# A nanobody against a PqqD family protein

The starting design is a nanobody (VHH) that lays its CDR2 along a strand of a PqqD family protein from the Terrabacteria group and reaches onto the neighboring helices. All structures and outcomes here are computed predictions rather than measurements, and real binding may differ.

Target sequence: MKLKSSFVTHNTDAEHVMISVDSQAFSGLVRSNSTAAYIVEMLKAGATESQLVGACLERYEVDELEAQAGVAYVLEMLRAIDALDE

Starting nanobody: EVQLVESGGGLVQPGRSLTLSCAASGFTVSTSYMGWYRQAPGKQRELVALIMRLMDIYADSVKGRFTISRDNAKNSIYLQMNSLRPEDTALYYCAKVVNLDSFRSSDEYFYWGQGTQVTVSS

Co-folded model of the target and the binder:
């Protein structure tokens, strides 16, 4: 799965935002925490859900269940706004 | 029983600010998808903002001006509305969104409050 190229991100120390440059698909602004932004950035190059979970386990002090839930929440949102190529 | 009670609406001049509150009971806000929707006279109800665990969504019409937030200790959500415009005049509803596939609509997978009126005029 991969983030659609029509979605662009802007990440700073203070905030993480995403918009679609194709206003026909999604019209709005997404604000994310740093964890969700990390997952979104990995999806730019493409990843499996298992790879996203593995990356979160390496980066954060979380167990597998917490990593799986966090990845699932991000993917659920991205699917709802049609931001994923699967 | 799920209940949502909105408050904080009123009559304000353009360019001013308001804070809307939504007190929830019968469920836990911190584990739910919660949102603010609005309905202007003669228009369909539309999404204003949606809060989730890791991500928030804002409609284009309010981005940069409105901020959704949550207070888990008070089991409440808020909408901070800055730089209000006459176009923001509407009945504002708090909602619990059960199914994210439909978060842009006011269909069967929502629990709604009664609404609080916001009127922006000179």
């Amino acid at each position: 799965m991969k983030l659609k190229s029509s979605f662009v991100t802007h990440n700073t120390d203070a905030e993480h935002v995403m918009i679609s440059v194709d206003s026909q698909a999604f019209s709005g602004l997404v604000r994310s925490n740093s964890t969700a932004a990390y997952i979104v950035e990995m999806l730019k190059a493409g990843a499996t859900e298992s790879q996203l979970v593995g990356a979160c386990l390496e980066r954060y002090e979380v167990d597998e269940l917490e990593a799986q839930a966090g990845v699932a929440y991000v993917l659920e949102m991205l699917r709802a706004i049609d931001a994923l190529d699967e | 029983e799920v209940q949502l009670v909105e408050s904080g609406g009123g009559l304000v001049q353009p360019g001013r600010s308001l804070t809307l509150s939504c007190a929830a009971s019968g469920f836990t806000v911190s584990t739910s998808y919660m949102g603010w929707y609005r309905q202007a006279p003669g228009k369909q109800r539309e999404l204003v903002a949606l809060i989730m665990r890791l991500m928030d969504i804002y409609a284009d019409s309010v981005k940069g001006r409105f901020t959704i937030s949550r207070d888990n200790a008070k089991n409440s959500i808020y909408l901070q509305m800055n730089s209000l415009r006459p176009e923001d005049t509407a009945l504002y509803y708090c909602a619990k969104v059960v199914n994210l596939d439909s978060f842009r609509s006011s269909d069967e997978y929502f629990y709604w409050g009664q609404g609080t009126q916001v009127t922006v005029s000179s």

Numbering is sequential along each chain, not by an antibody scheme, and residues belong to the nanobody unless marked as the target's.

The backbones of L54, D56 and Y58 hydrogen-bond to those of target N33, R31 and L29, respectively. Between them, M55 lies against target V30, S32, A36, V74 and M77, while I57 meets target F26 and M77. Y33 of CDR1, M52 and R53 of CDR2, and L100 and F103 of CDR3 cover the target's helical surface from Y73 to I81. Framework residues D60 and K63 touch the target from S27 to L29.

## Step 1: M55N and R104W

Together, M55N and R104W are predicted to be strongly deleterious, and no reliable pose emerges. Asparagine puts a short polar amide where methionine lay in a largely nonpolar pocket, while tryptophan adds bulk where R104 only grazed the target. Lost pocket packing is a plausible cause, but the two effects cannot be separated.

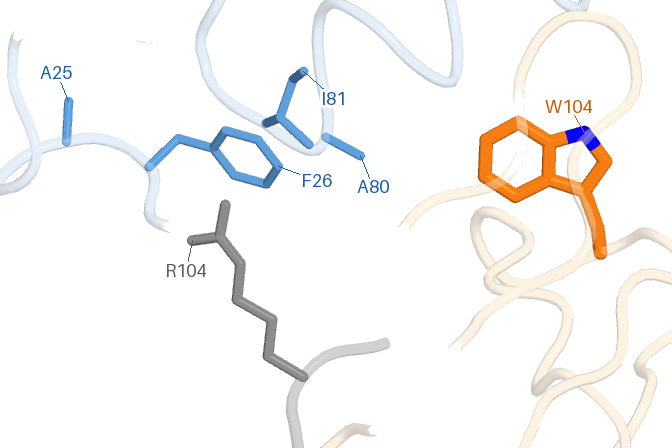
R104W laid onto the earlier pose near target A25, F26, A80 and I81, with the old side chain gray, the new one orange and target residues blue. Throughout, dashed lines are the polar contacts of just the one model drawn; some don't hold up in repeat predictions, and the text doesn't count them.

## Step 2: M55V

M55V alone is predicted to be highly deleterious, leaving the nanobody without a credible placement. Valine is hydrophobic, but short and branched close to the backbone. It probably cannot span the space from target V30 on the strand to target V74 and M77 on the helix, which suggests that reach matters here.

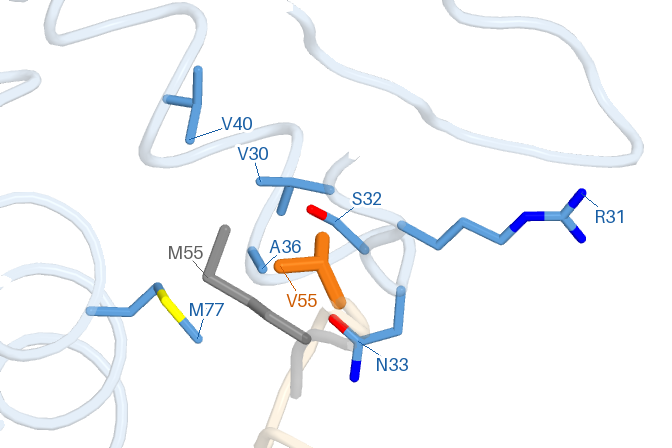
M55V overlaid on the earlier pose among target V30, S32, A36 and M77.

## Step 3: L50F and F103Y

The pair L50F and F103Y is predicted to be neutral, so the starting design stays. Neither leucine nor phenylalanine at position 50 touches the target consistently. Y103 retains an aromatic ring and rests on target A80 and I81 as F103 did. Elsewhere, Y33 loses its packing against target Y73.

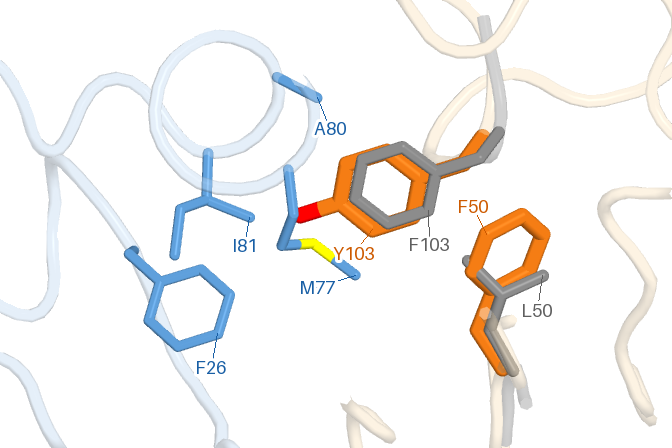
F103Y and L50F, shown with target F26, M77, A80 and I81.

## Step 4: I57G and Y58L

Combining I57G with Y58L is predicted to be severely deleterious, and the pose becomes uncertain. Glycine removes the side chain that met target F26 and M77 and makes the backbone more flexible. Leucine removes the ring that lay against target R31. Either change could loosen the pairing with the target strand.

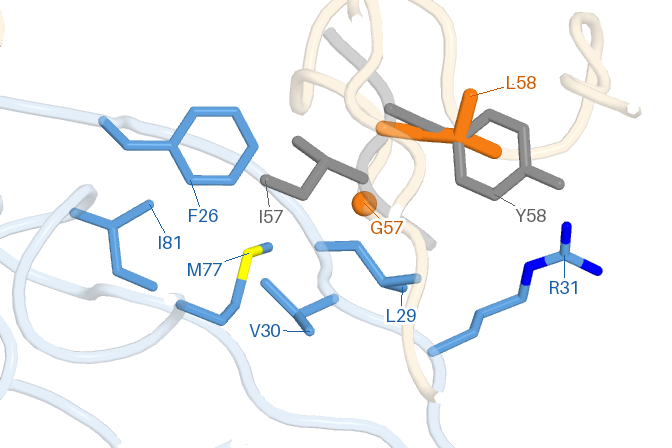
I57G and Y58L beside target F26, L29, V30, R31 and M77.

## Step 5: M52V and L100H

A large deleterious effect is predicted for M52V with L100H, and no dependable complex results. Valine shortens the side chain that reached target M77, while histidine puts a polar ring where leucine leaned on target E76. The share of each replacement is unknown.

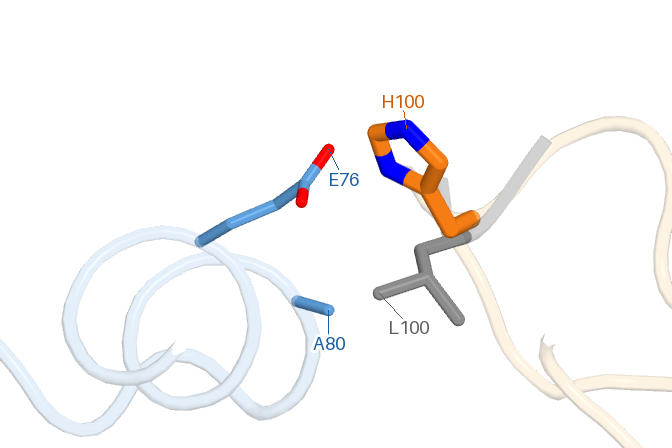
L100H next to target E76 and A80.

## Step 6: Y58N

On its own, Y58N is predicted to be strongly deleterious. Y58 paired its backbone with target L29 and laid its side chain against target R31, whereas the variant has no well-defined pose. Asparagine could in principle make the same backbone bond, so the loss probably reflects tyrosine's broad packing surface or its greater preference for a strand conformation.

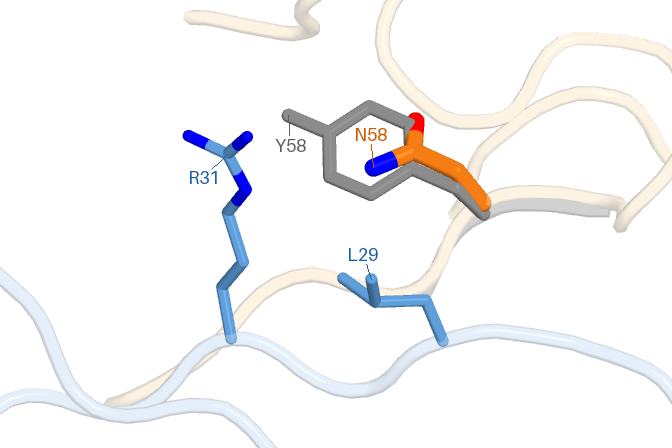
Y58N placed on the earlier pose beside target L29 and R31.

## Step 7: L54E and R104L

L54E with R104L is also predicted to be highly deleterious, giving no trustworthy placement. L54 sat against target N33 and G70, where a partly buried glutamate would probably pay heavily for shedding water. R104L removes a charge at the rim of the interface and may contribute too.

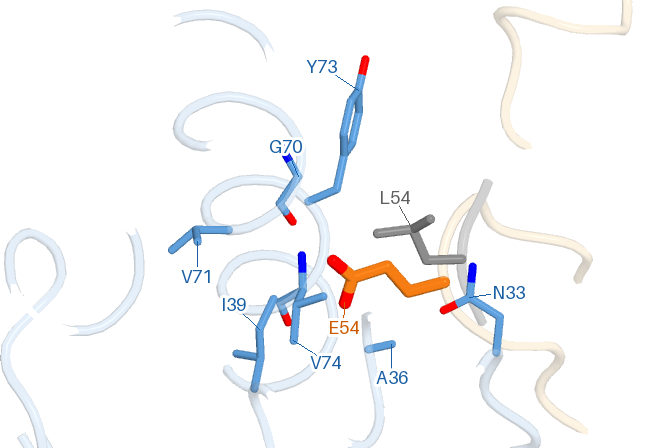
L54E superimposed on the earlier pose near target N33, A36, G70, Y73 and V74.

## Step 8: L54M and D56E

L54M and D56E together are predicted to be strongly beneficial, and the variant becomes the best design so far. M54 keeps the backbone bond to target N33 and the contact with target G70, and trades packing on target N33 for target T35, A36 and V74. E56 preserves the backbone bond to target R31, while M55 loses touch with target S32.

Flexible, unbranched methionine may settle between the helices better than leucine does. The new contacts point to position 54, though the longer acid at 56 could share the credit.

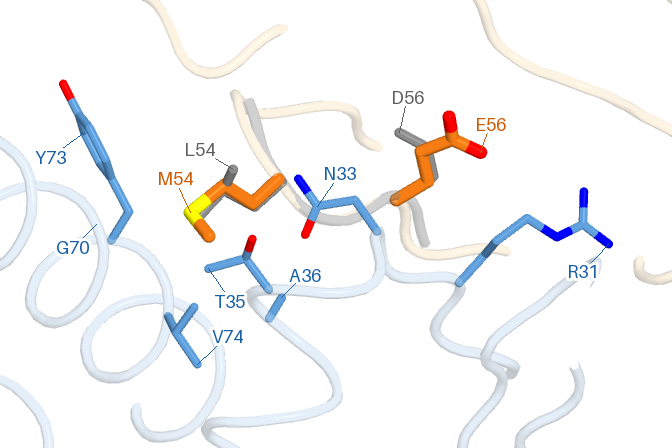
L54M and D56E with target R31, N33, T35, A36, G70 and V74.

## Step 9: Y33K and E56I

Against this new background, Y33K with E56I is predicted to be deleterious and is not kept. K33 replaces tyrosine's hydrogen bond to target E76 with a salt bridge, I56 retains the backbone bond to target R31, and D60 gains a backbone bond to target S27. These contacts do not explain the decline. One possibility is that removing a negative charge beside target R31 costs more than the new salt bridge returns.

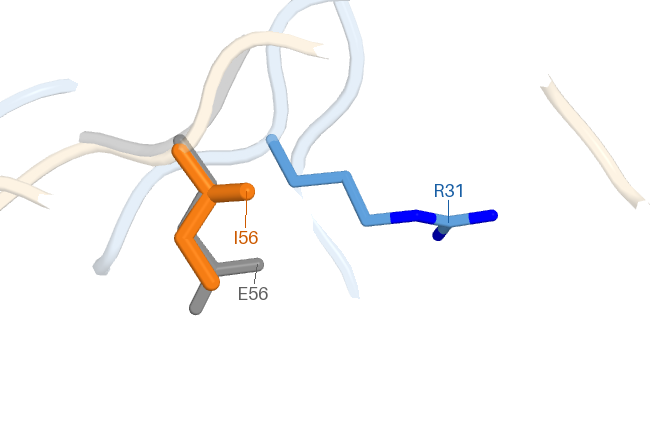
E56I alongside target R31.

## Step 10: Y58N and L100I

The prediction for Y58N with L100I is severely deleterious, with the pose unresolved. Isoleucine changes the shape of the side chain that touched target E76. Removing the ring beside target R31 was already very costly in step 6, so Y58N may suffice to explain this result.

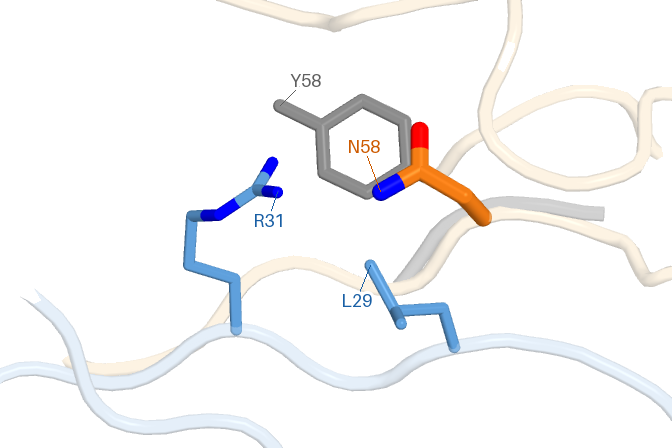
Y58N near target L29 and R31.

## Step 11: Y33L and E56Q

Y33L paired with E56Q is predicted to be strongly deleterious, and the nanobody cannot be placed with confidence. Leucine cannot supply tyrosine's hydrogen bond to target E76, and glutamine removes the charge beside target R31. As in step 9, both positions change at once, so neither can be singled out.

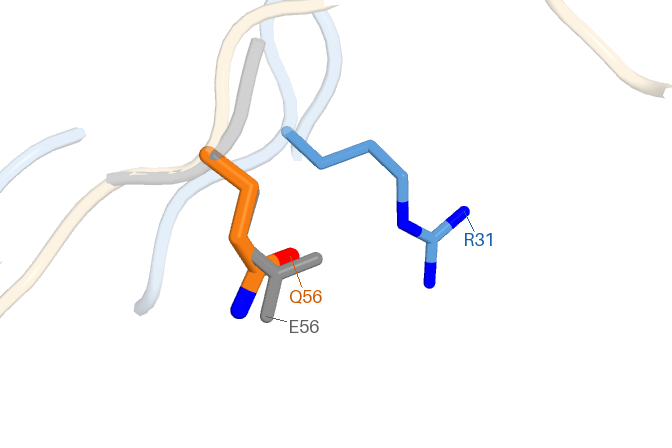
E56Q next to target R31.

## Step 12: M55F

The single replacement M55F is predicted to be beneficial and is carried forward. Phenylalanine keeps methionine's contacts with target V30, A36, V74 and M77 and adds target S32 and Y73. Target Y73 also gains a hydrogen bond from the R53 backbone and packing from M54. In exchange, packing is lost between Y33 and target E76, M54 and target G70, and I57 and target M77.

The ring probably fills the pocket more completely, a reading consistent with the poor showing of the smaller valine and asparagine.

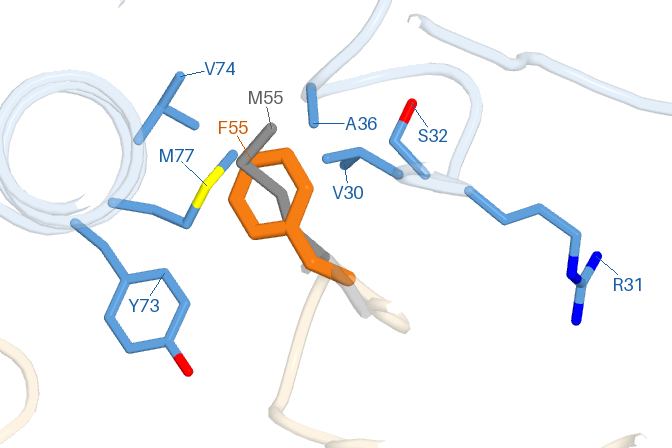
M55F among target V30, S32, A36, Y73, V74 and M77.

## Step 13: M52D

M52D is predicted to be neutral and is not adopted. Aspartate gives up methionine's contact with target M77 but stays against target Y73 and hydrogen-bonds to it, while the R53 backbone loses its own bond to that residue. I57 picks up target V30 and M77, and Y58 packs against target L29. Gains and losses appear to balance.

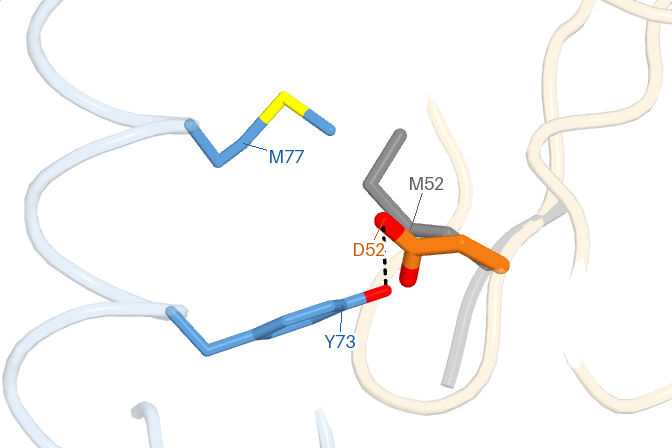
M52D beside target Y73 and M77.

## Step 14: R104F

A deleterious effect is predicted for R104F. Arginine only brushed target F26 and A80, whereas phenylalanine settles against target F26 and I81. Its neighbor F103, however, loses contact with target I81. The adjacent rings may compete for the same patch, so added hydrophobic surface need not improve the fit.

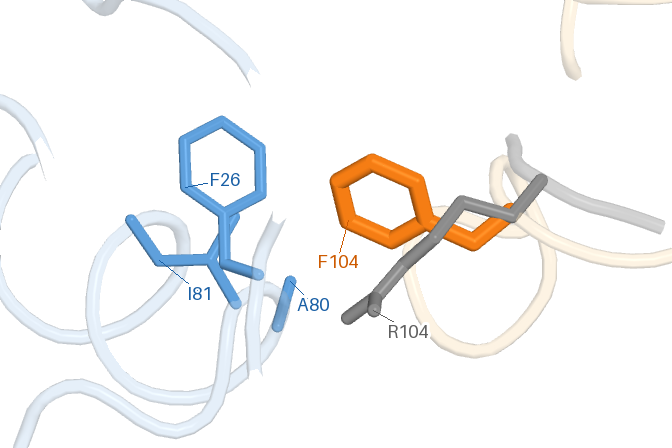
R104F with target F26, A80 and I81.

## Step 15: Y58D and L100H

Y58D and L100H are jointly predicted to be highly deleterious, and no convincing pose remains. Aspartate, a poor strand former, takes the position that paired with target L29. Histidine replaces a leucine that in this background touched target E76, M77 and A80. Earlier results cast suspicion on losing Y58, but L100H has also appeared in another badly affected variant.

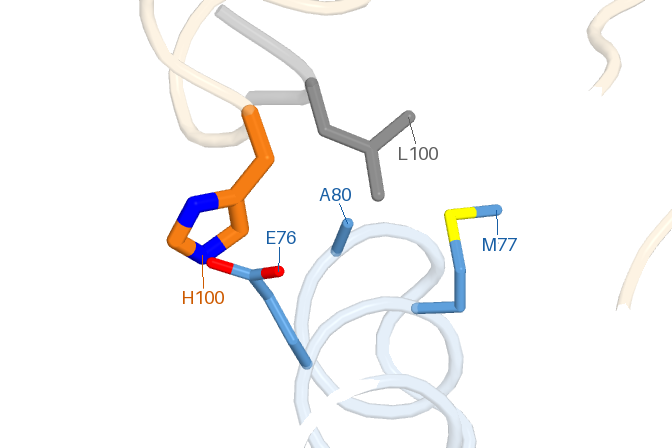
L100H near target E76, M77 and A80.

## Step 16: Y33N and I57L

Y33N with I57L is predicted to be beneficial, and both enter the best design so far. N33 gives up the hydrogen bond to target E76 and only skims target Y73. L57 keeps target F26 and adds target V30. Nearby, Y58 gains packing against target L29 and D60 a backbone bond to target S27, while M52 loses target Y73 and L100 loses target A80.

Moving the branch point at position 57 may seat the nanobody more snugly along the target strand, although neither replacement is tested alone. The bond from Y33 to target E76 is evidently dispensable in this setting.

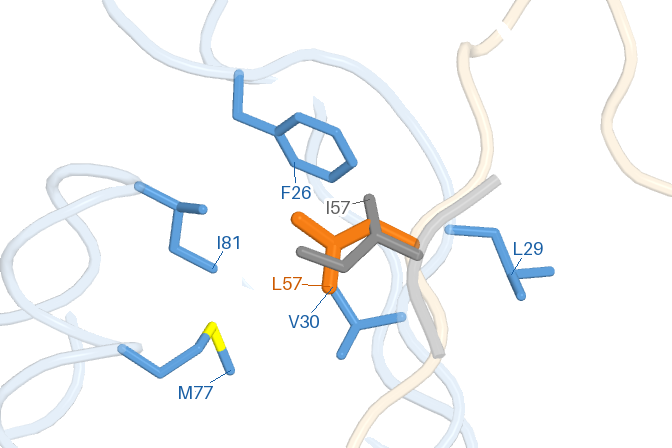
I57L among target F26, L29, V30, M77 and I81.

## Step 17: L100R and R104K

The combination of L100R and R104K is predicted to be neutral and is left aside. R100 turns leucine's packing on target E76 into a salt bridge and also lies against target Y73. R104 had come to touch target A25 and hydrogen-bond to its backbone, whereas K104 makes no lasting contact. A gain at one site may offset a loss at the other.

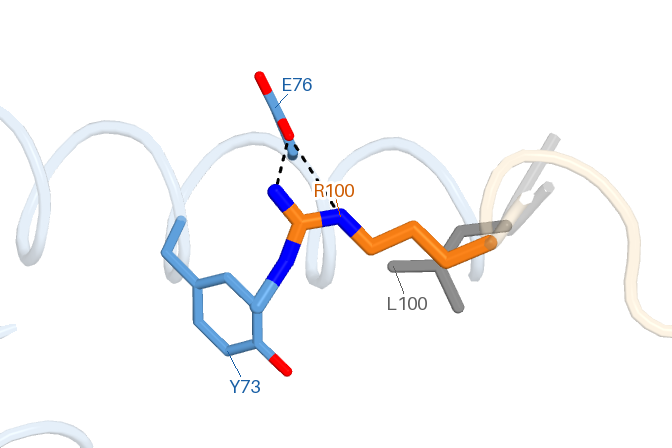
L100R beside target Y73 and E76.

## Step 18: M54G and L57D

M54G with L57D is predicted to be severely deleterious, leaving no reliable model of the complex. Glycine deletes the side chain that met target N33, T35, A36, Y73 and V74. Aspartate brings a charge to the nonpolar surface of target F26 and V30. Either could plausibly undo the interface.

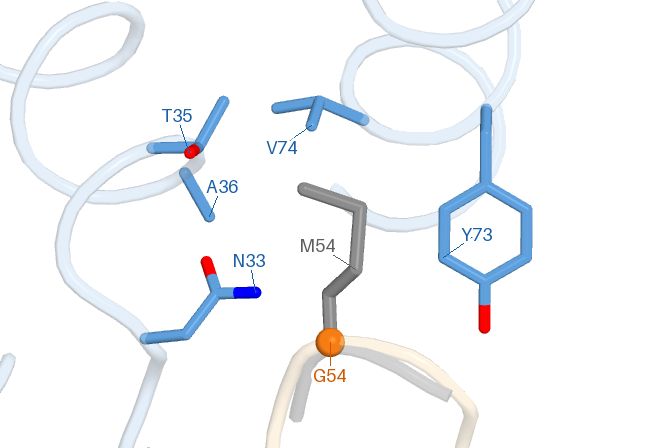
M54G laid onto the earlier pose with target N33, T35, A36, Y73 and V74.

## The resulting design

The best design overall comes from step 16 and carries Y33N, L54M, M55F, D56E and I57L. Together these are predicted to be strongly beneficial relative to the start. In the confidently modelled interface, E56 adds packing and a salt bridge to its backbone bond with target R31.

Final nanobody: EVQLVESGGGLVQPGRSLTLSCAASGFTVSTSNMGWYRQAPGKQRELVALIMRMFELYADSVKGRFTISRDNAKNSIYLQMNSLRPEDTALYYCAKVVNLDSFRSSDEYFYWGQGTQVTVSS

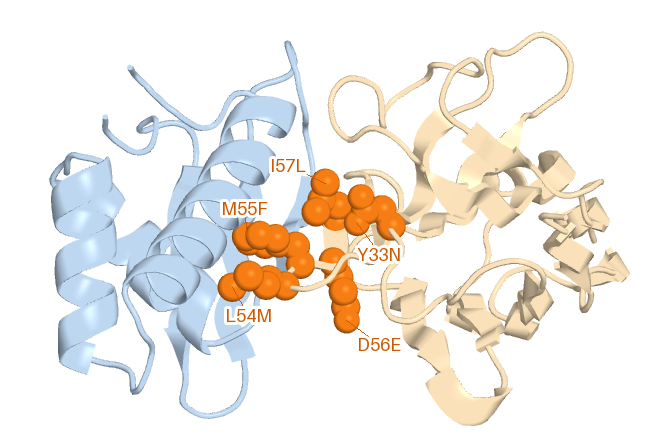
The whole final complex, with the target pale blue, the nanobody pale orange and the side chains that differ from the start as orange spheres.

## What this target wants from a binder

The predictions favor a CDR2 that pairs its backbone with target L29, R31 and N33 while packing hydrophobic side chains against the adjoining surface. The clearest evidence, from single replacements, supports a large nonpolar residue at 55, with phenylalanine the best tried, and keeping tyrosine at 58. Paired replacements support methionine at 54 against the helices, glutamate at 56 beside target R31, and leucine at 57 against target F26 and V30.

The edges appear more permissive. Aspartate is tolerated at 52, as are, within the pairs tried, asparagine at 33, arginine at 100 and tyrosine at 103. Arginine remains a suitable choice at 104.

The predictions argue against small side chains at 55, loss of the ring at 58 and phenylalanine at 104. With less certainty about individual causes, they also disfavor glycine or an acid at 54 or 57, an uncharged residue at 56, and histidine at 100.